The target is a thioredoxin domain-containing protein from Bacillariophyta.

Target sequence: MKLLPNQNTTSSFLSAGKPAIGGPWSLVDLDGNLVTNKSFEGKWTLLYFGFARCPDICPSEMVKVGKVMDTLKKEHPELAKNVQPIFVSIDPARDSLKALRDYAKDFHPSYVFLTGAPQQVQAMAKKYRVYMSKADETEDGDYLVDHSIVIYFHDETGDIADCFTQSMRPSDVVDKVVERMTFVPSY

Starting binder: MKYKGAVKLSDEELQEFFEFTEAVANGDEEKIKELLKNGLFFTKEEWIEFVKDNFSEEQYQIFLRVLLA

Computed backbone of the complex, before any changes:
């Protein structure tokens, strides 16, 4: 048994695949809209699960996506118009709409920030197999959330086209985004 | 029926939405009944799909019992 799906991922995702992760979800944006996965059909999305009180990793990943968006806008403006970065809070109890509005000011203006009821977030995280665990709770009731550090890249139909890990540089992500978006099945 | 795009909620509707999700999570039948009576912004079919997609089977069945009573 030679090669398994991961080397053929682009062709599989473009032609047929039902991914093992993902599924229907609903959340709330910063303007009070109820949105769903269907709200983003027609666009490619860069989806990241994080929380506003994360001290270092989430800001770094958010900045990486911002650099990806800036590079796409400069070098591939026709593609950039169709890419939507999305932040999903995994800590909705503390990430209120007001808290996220303040948080959002530090990041790329193209981001859509999503939060919601705890059940909405938990249901979505389960479908994406996002690990989440409250950690390091202090006597003051403060805590961190251990969670998966992955950027999920969806195609225009809402199917997973790729996933980007913490170790990938902005340039590596740009290369993959361009590759996935410009793949044209031949005869 | 599904909500496809965005459904814009007023501040009051958003508060009622979060109260509803908490009531379903807790199986609070009286609160669910009260909130449904106040004319929430989804159709009956939209609420059924929303609760089915976001809550446990047990919570969903409690919600259905209240909705269809």

Every structure and outcome here is computed, and none is measured in the laboratory.

## Variant 1: T21S

If we introduce T21S into the starting binder, our parent, should we expect an improvement?

Result: No, expect a large decline. The binder's T21, in helix 1, packs against target A117, and with serine no reliable complex is predicted. Serine keeps the hydroxyl, so the missing methyl group probably matters.

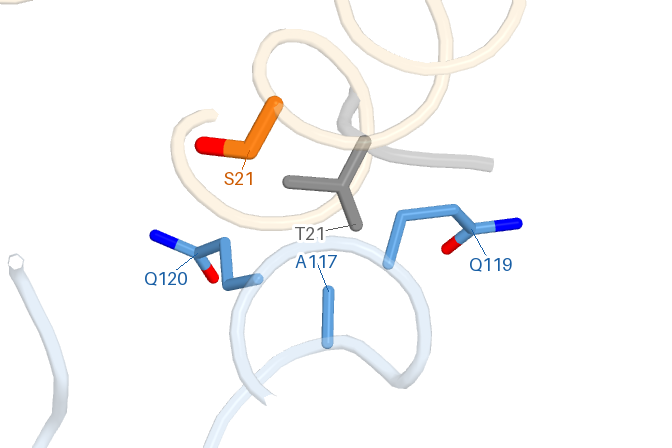
T21S near target A117, Q119 and Q120, with the old side chain gray, the new one orange and target residues blue. Dashes in these pictures mark polar contacts in a single prediction; the discussion ignores those that don't recur across predictions.

## Variant 2: D53N

Is D53N predicted to improve binding, or is it a liability?

Result: It is a large predicted liability. This helix 3 position only grazes target A123 and K127, before and after. Losing a negative charge near lysine could hurt, but the contacts do not explain the drop.

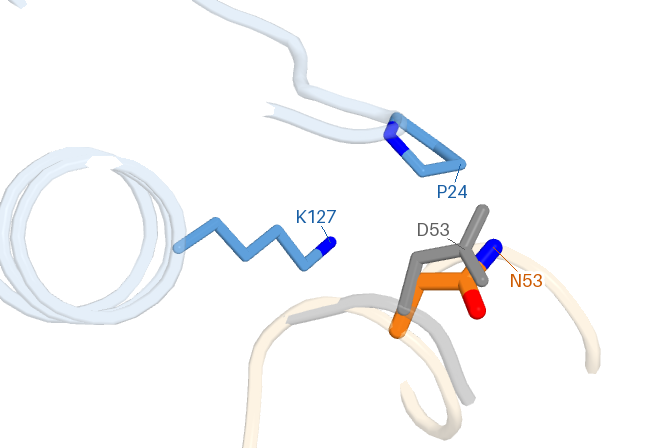
D53N beside target P24 and K127.

## Variant 3: K4R, V7I, F17Y

Which label fits K4R, V7I and F17Y together: beneficial, detrimental or neutral?

Result: Strongly detrimental, by prediction. The parent's K4 and V7 form backbone hydrogen bonds with target S39 and L34, while F17 rests against target L34 and Q120. These mutations look conservative, yet the variant has no dependable placement, and we cannot single out a cause.

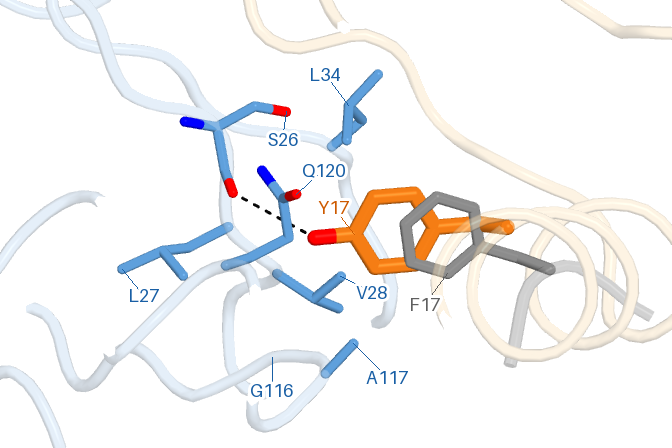
F17Y among target V28, L34 and Q120.

## Variant 4: L9Y, F17G, F18I

Is the L9Y, F17G, F18I variant a poorer predicted binder than the parent?

Result: Yes, far poorer. The parent's L9 and F17 both cover target L34, and F18 lies against target G116 and A117. No convincing complex emerges, plausibly because so much hydrophobic surface is reshaped at once.

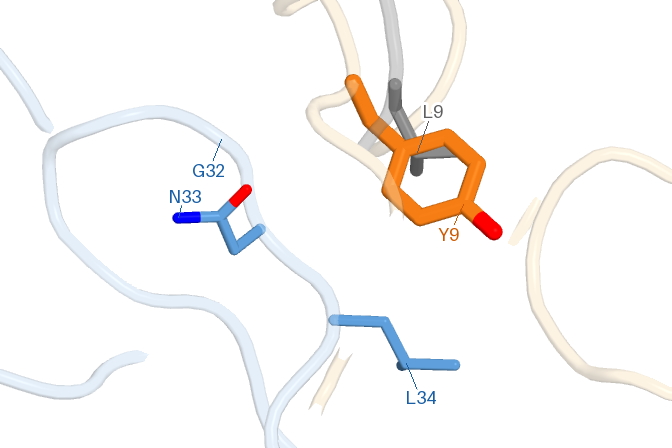
L9Y beside target G32, N33 and L34.

## Variant 5: F17R

In short, what is the expected effect of F17R?

Result: It is expected to diminish binding greatly. A flexible, charged chain replaces the helix 1 ring that meets target L34 and Q120, and the binding arrangement becomes uncertain. Leucine offers no partner for that charge, which suggests this spot favors a nonpolar side chain.

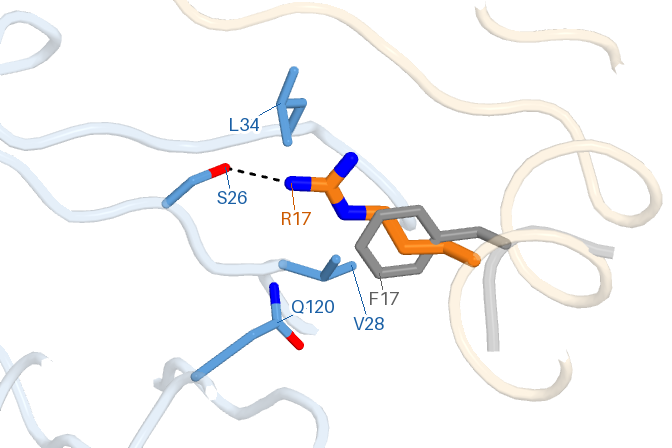
F17R near target V28, L34 and Q120.

## Variant 6: A6S

Should we expect A6S to improve the binder?

Result: No, expect no meaningful change. The binder's loop residue A6 brushes target N33, L34, V35 and S39. Serine settles against target V35, and binder Y3 picks up target N33, but neither brings a clear gain. The parent stays.

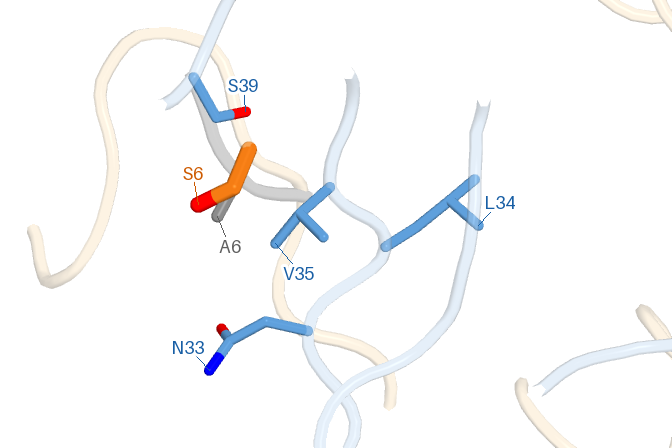
A6S beside target N33, L34, V35 and S39.

## Variant 7: A25G, N54S, F55V

Do A25G, N54S and F55V help predicted binding, or hinder it?

Result: They hinder it severely. The parent's A25 and F55 touch target Q119, while N54 meets target Q120 and hydrogen-bonds to target S26. All three side chains shrink, perhaps leaving the glutamines poorly covered, and no trustworthy complex is found.

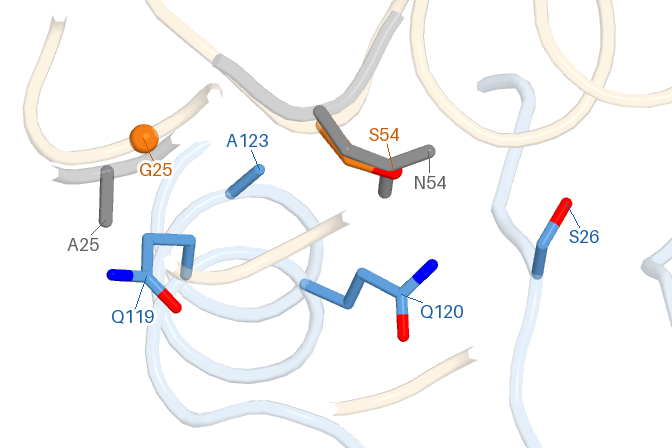
N54S and A25G around target S26, Q119 and Q120.

## Variant 8: Y3H, K4T, F18V

Are Y3H, K4T and F18V together beneficial, detrimental or neutral?

Result: Highly detrimental in the prediction, with no settled placement. The parent's Y3 lies against target S26 and T36, K4 bonds to target S39 through its backbone, and F18 covers target G116 and A117. Shrinking two aromatic residues may cost packing, though their effects are not separated.

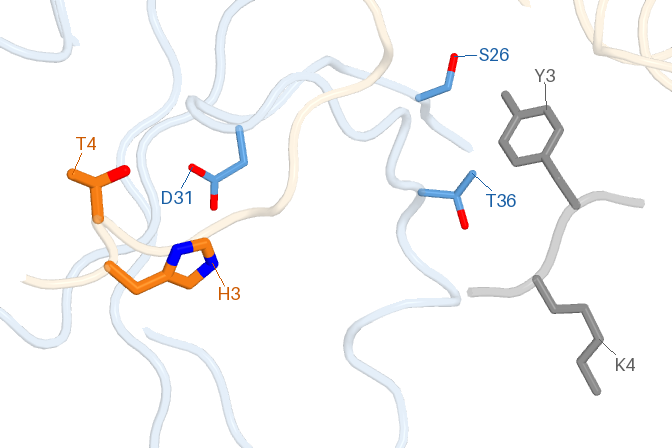
Y3H and K4T, laid onto the parent's pose, near target S26, D31 and T36.

## Variant 9: F17M, D53H, F55L

Do F17M, D53H and F55L make a poorer predicted binder?

Result: Yes, a much poorer one. The binder's H53 gains contact with target P24 and a backbone hydrogen bond to target K127, and L55 retains target Q119. But M17 only skims target L34 and Q120, where phenylalanine packed. That loosening may outweigh the gains.

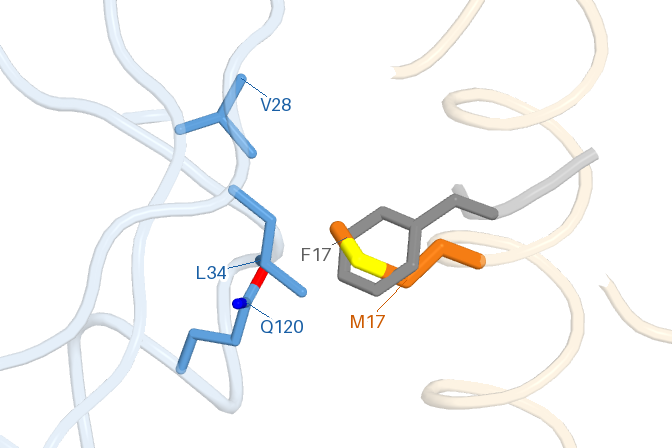
F17M near target V28, L34 and Q120.

## Variant 10: T21Q

What should T21Q do to binding?

Result: It is expected to weaken it sharply. Glutamine keeps target A117 and adds packing and a hydrogen bond with target Q120, but binder N54 loses both target Q120 and S26. The longer chain may displace its neighbor, so a new hydrogen bond need not be a net gain.

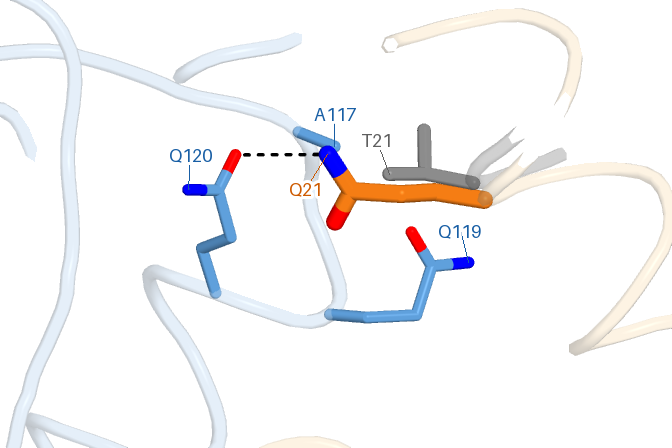
T21Q beside target A117, Q119 and Q120.

## Variant 11: V7T, L9Q, F50L

If we introduce V7T, L9Q and F50L, should we expect an improvement?

Result: No, expect a steep decline, with no reliable complex. The parent's V7 and L9 pair backbone to backbone with target L34 and G32, and F50 in helix 3 meets target Q120. Polar replacements could keep those backbone bonds, so lost hydrophobic packing is a plausible cause.

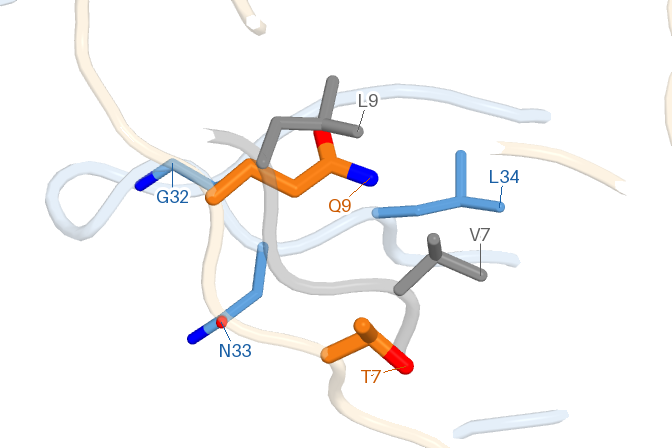
L9Q and V7T along target G32, N33 and L34.

## Variant 12: K2L, F17M, F18M

Are K2L, F17M and F18M a predicted asset or a liability?

Result: A major predicted liability, and the placement is doubtful. The parent's K2 has no lasting target contact, so suspicion falls on the two rings. Methionine is hydrophobic, but may not reproduce their broad contact with target L34, G116, A117 and Q120.

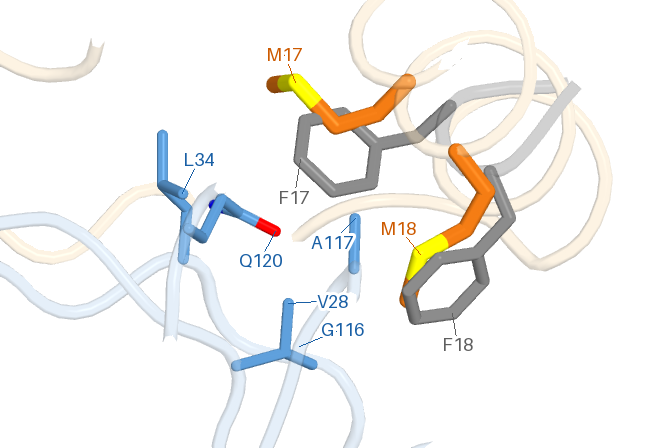
F18M and F17M facing target V28, L34, G116, A117 and Q120.

## Variant 13: F55H

Which label suits F55H: beneficial, detrimental or neutral?

Result: Markedly detrimental, as modelled. Histidine in this loop still meets target Q119, but binder T21 loses target A117, despite new contacts from binder F18 and D53. The smaller, more polar ring may shift how helix 1 sits.

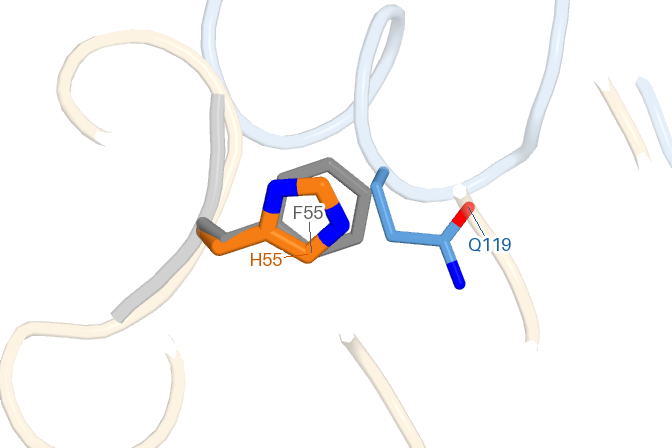
F55H against target Q119.

## Variant 14: K8V, L9K, F17K

Is the K8V, L9K, F17K variant expected to bind more poorly than the parent?

Result: Yes, far more poorly, and it finds no dependable position. Valine cannot make the hydrogen bond from binder K8 to the backbone of target D31. Two lysines also replace the nonpolar cover of target L34. Either change could be responsible.

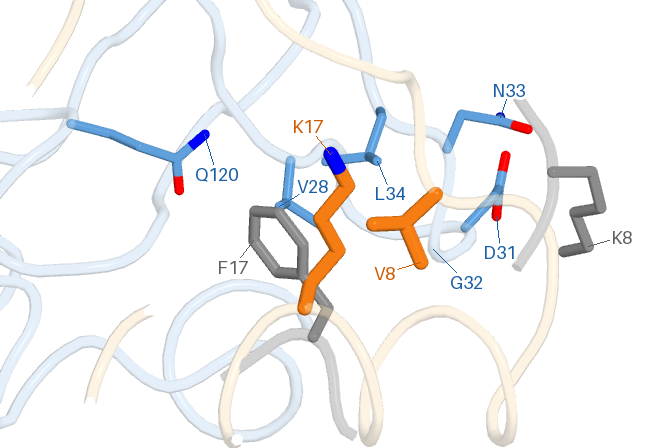
K8V and F17K, laid onto the parent's pose, near target D31, L34 and Q120.

## Variant 15: Y3L, A6W, T21Y

Briefly, what do we expect from Y3L, A6W and T21Y?

Result: Greatly diminished predicted binding, without a convincing complex. Binder position 3 loses the ring that meets target S26 and T36. Large rings replace A6, near target V35, and T21, against target A117, so crowding is a possible explanation.

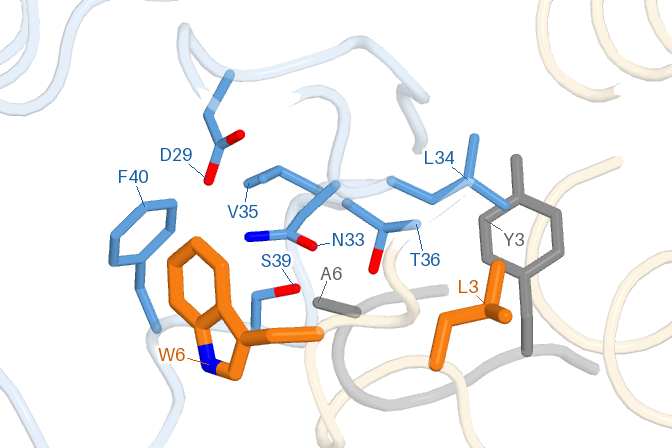
Y3L and A6W near target N33, V35, T36 and S39.

## Variant 16: F18Y

Should we expect F18Y to improve the binder?

Result: Yes, improvement is expected, and this becomes the parent. Tyrosine keeps an aromatic ring against target G116, whose lack of a side chain allows close approach. Yet its packing on target A117 lapses, as does binder N54's hydrogen bond to target S26, so the contacts leave the gain unexplained.

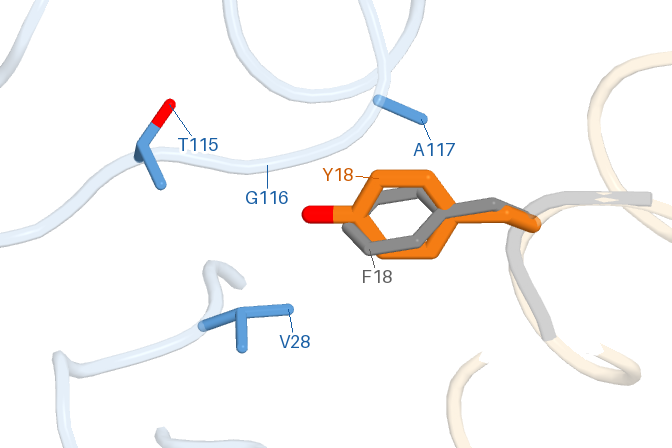
F18Y near target V28, T115, G116 and A117.

## Variant 17: Y18N, D53N, F55M

Do Y18N, D53N and F55M improve predicted binding, or are they a liability?

Result: They are a serious predicted liability, leaving the placement uncertain. The binder loses its rings against target G116 and Q119, along with a charge near target K127. Lost aromatic packing is a reasonable suspect, but D53N alone also hurt earlier.

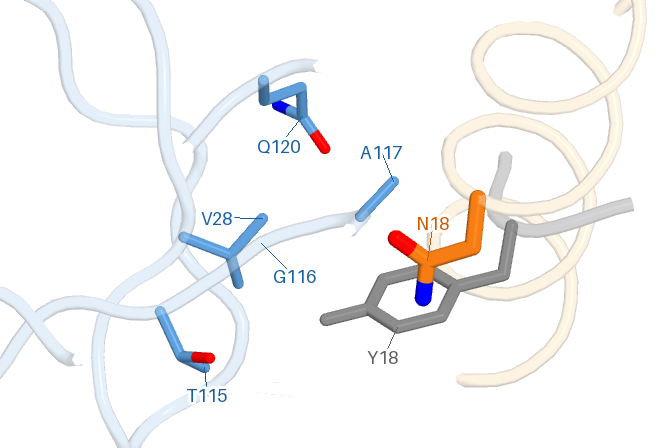
Y18N near target V28, G116 and A117.

## Variant 18: G5H, D53N, N54T

Are G5H, D53N and N54T together beneficial, detrimental or neutral?

Result: Beneficial, by prediction, and all three are kept. Binder position 5 goes from grazing target S39 to a backbone hydrogen bond with it. The binder's N53, previously a marginal contact as aspartate, packs against target P24 and bonds through its backbone to target K127. Binder T54 keeps target Q120 and trades A123 for Q119. At the binder's N-terminus, M1 gains target F40 and V112, and Y3 gains target N33.

No single mutation can take the credit. Since D53N alone hurt the starting binder, its effect seems to depend on context.

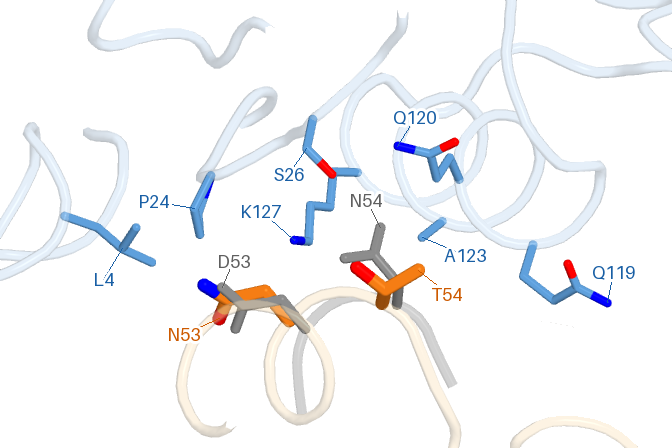
N54T and D53N near target P24, Q119, Q120 and K127.

## What this target wants

The best design carries G5H, F18Y, D53N and N54T. Its interface is confidently modelled, and its predicted binding is far better than the starting binder's.

Final binder: MKYKHAVKLSDEELQEFYEFTEAVANGDEEKIKELLKNGLFFTKEEWIEFVKNTFSEEQYQIFLRVLLA

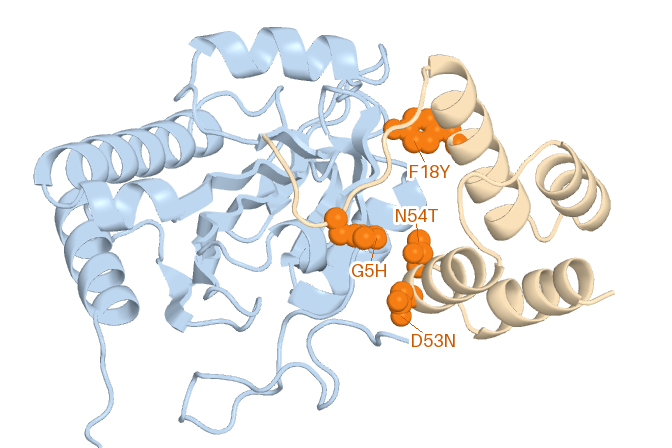
The final complex, with the target pale blue, the binder pale orange and the changed side chains as orange spheres.

The predictions favor an N-terminal binder loop whose backbone, at positions 4, 5, 7 and 9, hydrogen-bonds to target S39, L34 and G32. Alongside, binder K8 and Y3 bond to target D31 and D29, and M1 meets target F40.

They also favor binder aromatics: F17 and F42 against target L34, Y18 over target G116 and A117, and F50 and F55 against target Q120 and Q119. Binder position 21 prefers compact threonine against target A117, since both serine and glutamine fare much worse. H5, N53 and T54 are supported only as a set.

The predictions discourage charge at binder position 17, histidine at 55, and D53N by itself. Every variant replacing F17 or removing the ring at 18 also fares badly, though most carry other mutations. Extra contacts alone do not ensure better predicted binding.